# Fitting a minibinder to the acetylase RimI

How does one small protein satisfy both a hydrophobic groove and an acidic rim? Nonpolar surfaces favor burial, while carboxylates give up their water reluctantly. That is the problem at this site on our target, the ribosomal protein S18 acetylase RimI from Pseudomonadota.

Here is the target: MTGNLVAAGKKTMTTLTIRPVEDADLPFIRSLSPTLAAKAGLSWHSDAVVQKFQDDYIDAMMAATDVRNATYVAVRGDEPLGFVHVREREDEVSGEMVATVPLLAVKDGAQGLGVGQALMAAAEDWTRANGFRLLHLEVFWNNAQGRHFYEKQGYLTETINLIKPLG

And here is our starting binder, 79 residues long: MLSREELRARLRALPRSERRRLFRAALAFHGDLDAFARELEEAFRRHRAGRSGAELTREEARRVIDYLIGQFPPPFVVA

Every structure and effect on binding is computed, so take each as a plausible guess rather than a measurement.

The binder's helices meet the rim, and its proline-rich tail runs into the groove. Each trial edits the best design so far, which we call the template.

## Arginine 4 to tyrosine, arginine 63 to glutamate

We begin with arginine 4 to tyrosine and arginine 63 to glutamate, and the design ranks worse. Both helical arginines form salt bridges with target Asp66. The new tyrosine reaches target Val67 and Glu88, but the glutamate finds no steady partner. Losing positive charge beside an acid probably outweighs the gains, and the template stays.

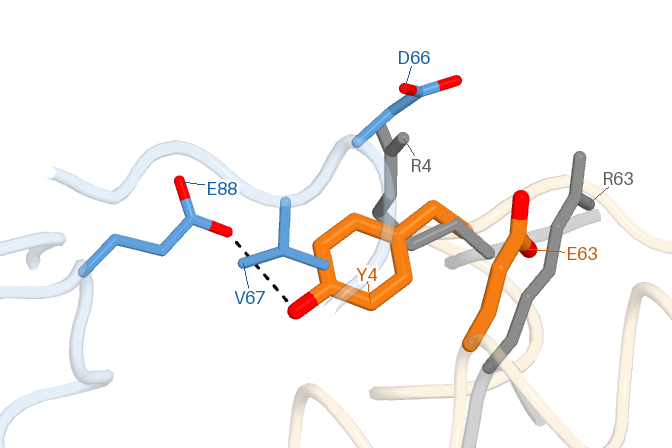
Arginine 4 to tyrosine and arginine 63 to glutamate, with old side chains gray, new ones orange, and target Asp66, Val67 and Glu88 blue. Each close-up shows one of several predicted models, with close polar atoms joined by dashes; the description keeps to bonds found in a majority of the models.

## Glutamine 71 to asparagine, valine 77 to isoleucine

Glutamine 71 to asparagine with valine 77 to isoleucine is predicted to impair binding severely. In the template, Gln71 hydrogen-bonds from the fourth helix to the backbone of target Glu90, while the tail's Val77 lies against target Leu104, Val139 and Tyr150. The edited binder cannot be placed reliably, so its contacts offer no explanation. We keep neither edit.

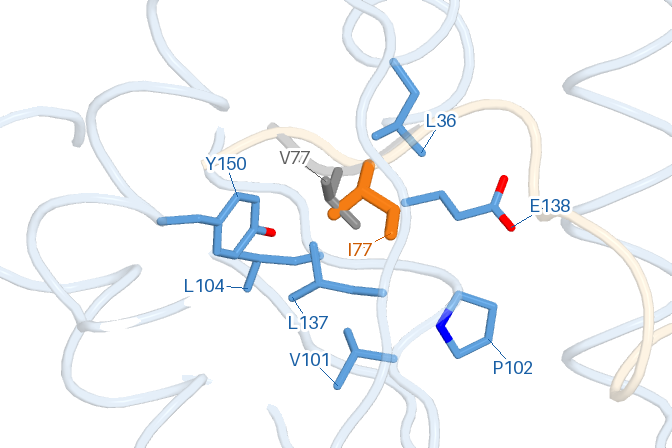
Valine 77 to isoleucine, among target residues including Leu104 and Tyr150.

## Arginine 8 to glutamate, proline 74 to tyrosine

With arginine 8 to glutamate and proline 74 to tyrosine, the design ranks far worse and is dropped. Binder position 8 loses its salt bridge to target Glu88. In the tail, tyrosine still meets target Phe53 and Tyr57, but binder Ile69 loses its hold on the latter. Either the reversed charge or the bulkier, less constrained tail could be responsible.

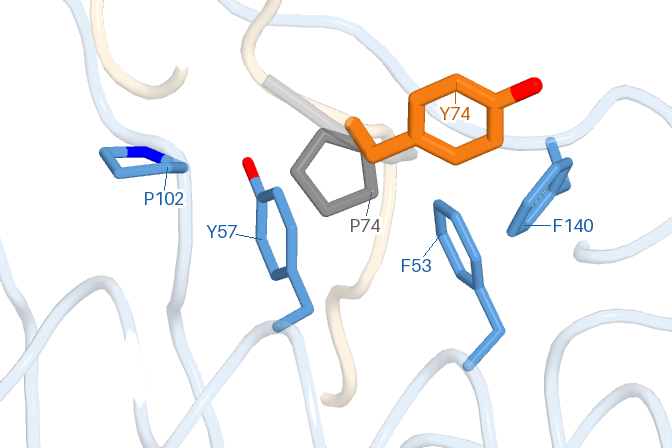
Proline 74 to tyrosine, with target Phe53, Tyr57, Pro102 and Phe140.

## Arginine 63 to tyrosine, phenylalanine 72 to isoleucine

For arginine 63 to tyrosine plus phenylalanine 72 to isoleucine, the predicted effect is strongly negative. Tyrosine rests against target Asp66 and Val67 but cannot replace the salt bridge. Binder position 72 only grazes the target either way, so the contacts hardly explain so large a drop. The template stands.

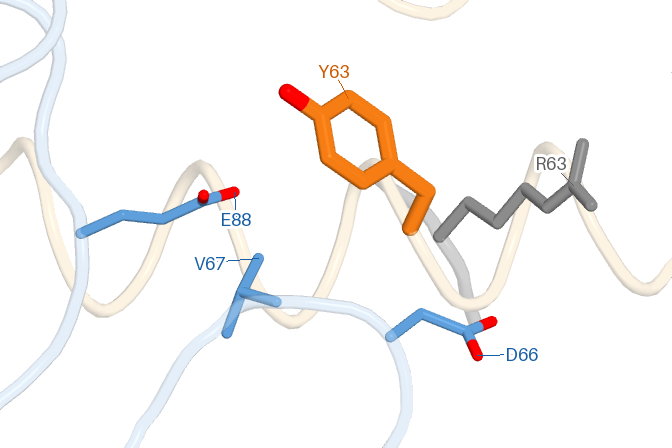
Arginine 63 to tyrosine, beside target Asp66, Val67 and Glu88.

## Arginine 12 to valine, arginine 62 to glutamate

Arginine 12 to valine, paired with arginine 62 to glutamate, underperforms in silico. Valine gives up the first helix's salt bridge to target Glu90, while binder position 62 remains peripheral. Both edits make the binder more negative, which probably suits this rim poorly, and both are discarded.

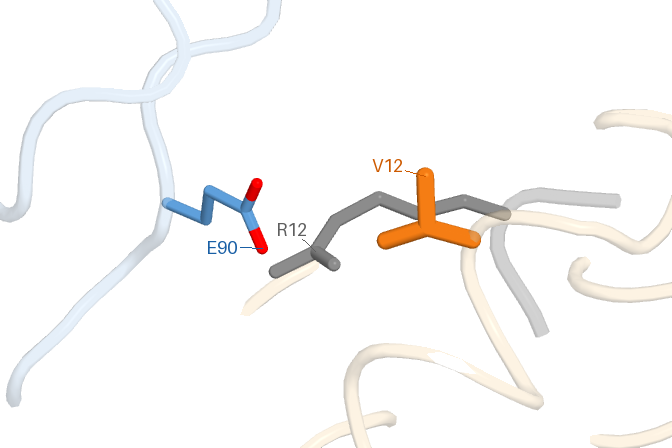
Arginine 12 to valine, opposite target Glu90.

## Valine 77 to threonine, alanine 79 to proline

Valine 77 to threonine with alanine 79 to proline is predicted to improve binding. Threonine has roughly valine's shape: it stays against target Val139 and Tyr150, gives up Leu104, and adds a hydrogen bond to Tyr150. The terminal proline retains target Phe149 and adds Gly146 and a backbone hydrogen bond to Gln145. Either edit could supply the gain, and both enter the template.

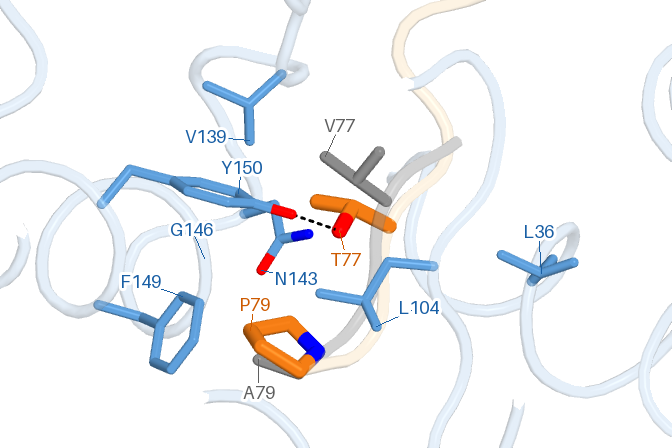
Valine 77 to threonine and alanine 79 to proline, near target Val139, Gly146, Phe149 and Tyr150.

## Proline 79 to aspartate

Proline 79 to aspartate is predicted to be harmful. Aspartate hydrogen-bonds to target Gln145 but loses Gly146, and binder Thr77 slips off target Val139. A compact nonpolar ring seems to suit this spot better than a carboxylate, so proline stays.

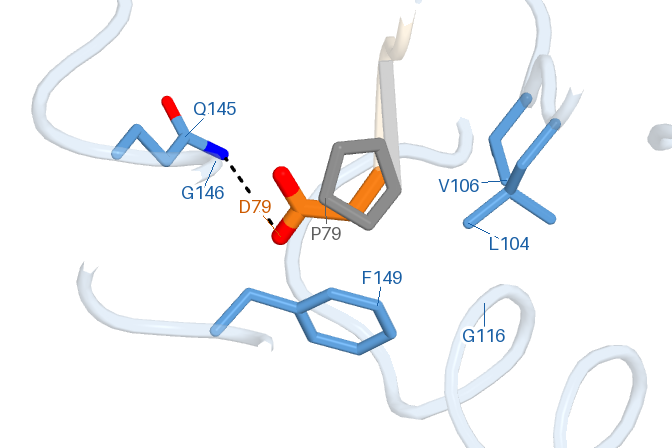
Proline 79 to aspartate, with target Gln145, Gly146 and Phe149.

## Glutamine 71 to glutamate

Next comes glutamine 71 to glutamate, which ranks worse. The shape hardly changes, but glutamate cannot donate a hydrogen bond to the backbone of target Glu90, and its charge lands near target Glu92. Binder Tyr67 also loses its bond to target Glu90. The neutral amide looks the better match, and we retain it.

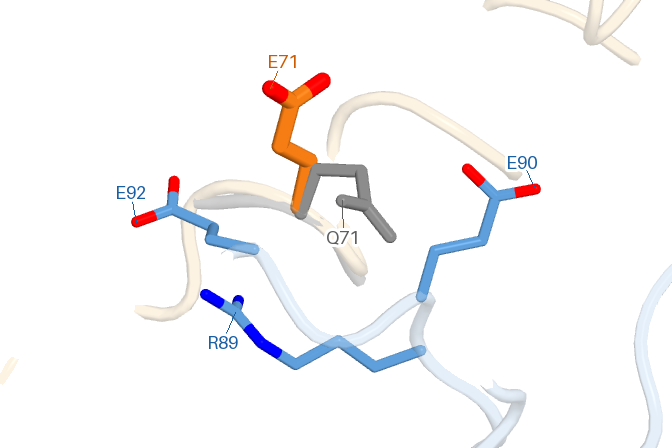
Glutamine 71 to glutamate, alongside target Arg89, Glu90 and Glu92.

## Phenylalanine 23 to leucine, aspartate 66 to glutamate

The predicted effect of phenylalanine 23 to leucine with aspartate 66 to glutamate is negative. On the second helix, leucine loses the ring's contacts with target Phe53 and Tyr57. Binder Glu66 gains hydrogen bonds to a target loop but brings its charge close to the target's own Asp66. Lost packing or repulsion may outweigh those bonds, and the template is unchanged.

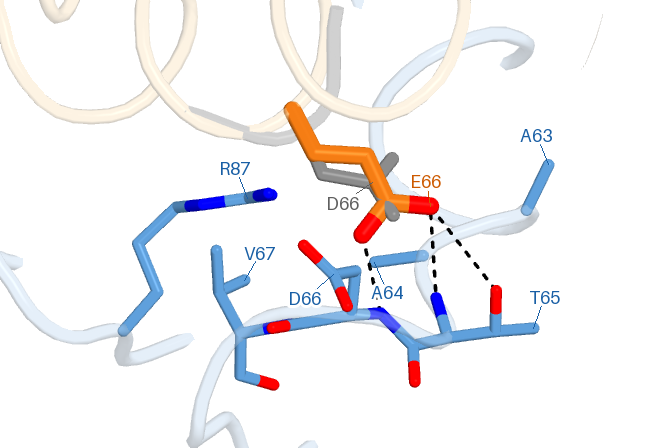
Binder aspartate 66 to glutamate, against target Thr65, Asp66, Val67 and Arg87.

## Arginine 4 to glycine, phenylalanine 76 to histidine

Arginine 4 to glycine with phenylalanine 76 to histidine underperforms in silico. Glycine forfeits a salt bridge to target Asp66. The template's Phe76 fills a pocket lined by target residues including Leu36, Val50 and Phe53. The more polar histidine moves toward target Val101 and Tyr150, while binder Thr77 swings toward the vacancy. That rearrangement may be costly, and neither edit survives.

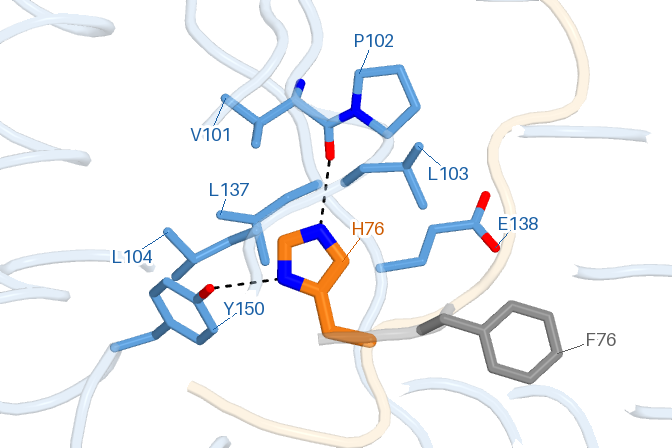
Phenylalanine 76 to histidine, near target Val101, Leu137, Glu138 and Tyr150.

## Phenylalanine 23 to tryptophan, proline 74 to tyrosine

Together, phenylalanine 23 to tryptophan and proline 74 to tyrosine rank worse. Tryptophan keeps target Phe53 but loses Tyr57. Once again, binder Tyr74 makes a backbone hydrogen bond to target Tyr57 while binder Ile69 loses its own. Larger rings may fit this patch less well, and we leave both behind.

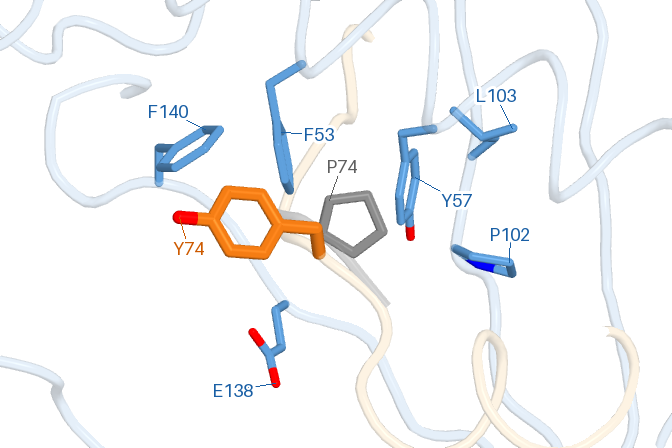
Proline 74 to tyrosine, amid target Phe53, Tyr57, Pro102 and Phe140.

## Glutamine 71 to asparagine, threonine 77 to valine

Glutamine 71 to asparagine with threonine 77 to valine ranks far worse, and no reliable placement emerges. Valine was compatible with the starting interface, so suspicion falls on asparagine, shared by both unplaceable designs. It may be too short to reach the backbone of target Glu90, though we have not seen it alone. The template holds.

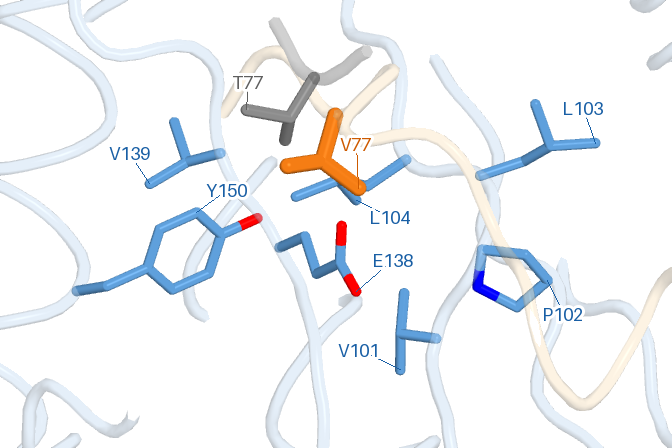
Threonine 77 to valine, with target Leu104, Val139 and Tyr150.

## Aspartate 66 to serine

Changing binder aspartate 66 to serine gives a design that outperforms the template in silico. Serine preserves the hydrogen bonds to the backbone of target Thr65 and Asp66, and binder Ile69 picks up target Met61. The likely benefit is keeping those bonds without setting one acid beside another, which also fits the glutamate trial. Serine joins the template.

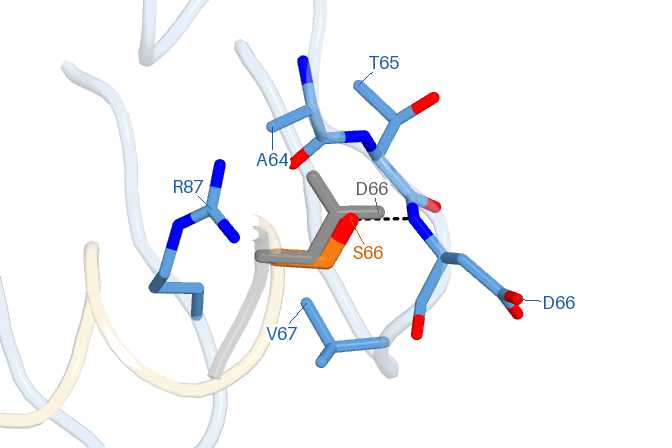
Binder aspartate 66 to serine, beside target Ala64, Thr65, Asp66 and Arg87.

## Arginine 62 to histidine

Arginine 62 to histidine is predicted to be harmless, ranking about the same. Where arginine only brushes the target, histidine touches target Thr65 and hydrogen-bonds to the backbone of Ala63. These contacts bring no clear net gain, so arginine stays.

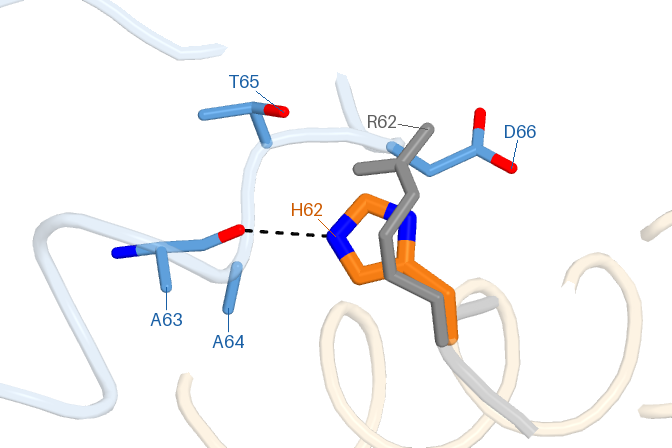
Arginine 62 to histidine, next to target Ala63, Ala64, Thr65 and Asp66.

## Leucine 27 to isoleucine, arginine 63 to isoleucine

Leucine 27 to isoleucine plus arginine 63 to isoleucine is predicted to impair binding, and is not kept. Binder Ile27 retains target Phe53 and Asp56 and adds Ala60, but binder Ile63 loses the salt bridge to target Asp66. That loss is the likelier cause, since every design replacing Arg63 ranks worse, though always with a second edit.

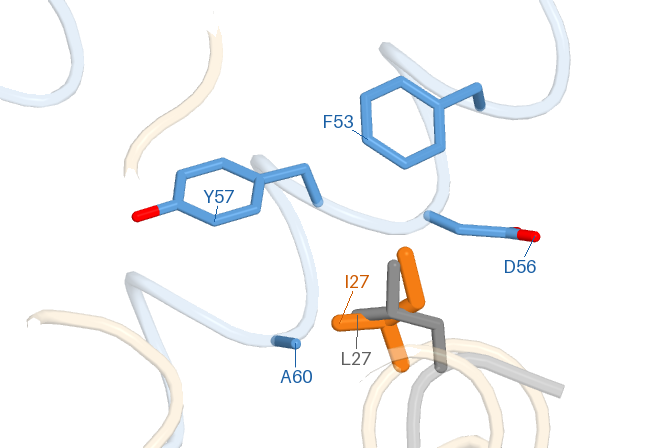
Leucine 27 to isoleucine, facing target Phe53, Asp56, Tyr57 and Ala60.

## What this target wants

The best design carries aspartate 66 to serine, valine 77 to threonine and alanine 79 to proline. It ranks far better than the start, with a confidently predicted interface.

Here is its sequence: MLSREELRARLRALPRSERRRLFRAALAFHGDLDAFARELEEAFRRHRAGRSGAELTREEARRVISYLIGQFPPPFTVP

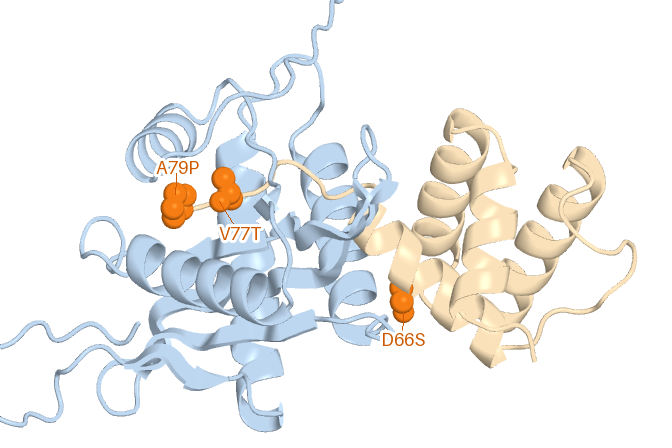
The final complex, with the target pale blue, the binder pale orange, and side chains that differ from the start as orange spheres.

Along the acidic rim, the predictions favor binder arginines at 4, 8, 12 and 63, though that evidence comes from paired edits. Where the binder meets target backbone beside those acids, single edits favor neutral hydrogen-bonding side chains: Ser66 and Gln71.

For the hydrophobic surfaces, they favor keeping binder Phe23, Pro74 and Phe76, again judging from paired edits, with the unedited Ile69 and Val78 adding packing and backbone hydrogen bonds. At the tail's end, they prefer Thr77's small hydroxyl-bearing side chain together with Pro79's compact ring.

They argue against acids at binder positions 66, 71 and 79, a shortened amide at 71, tyrosine at 74, and giving up salt bridges to the rim, even when new contacts appear in return.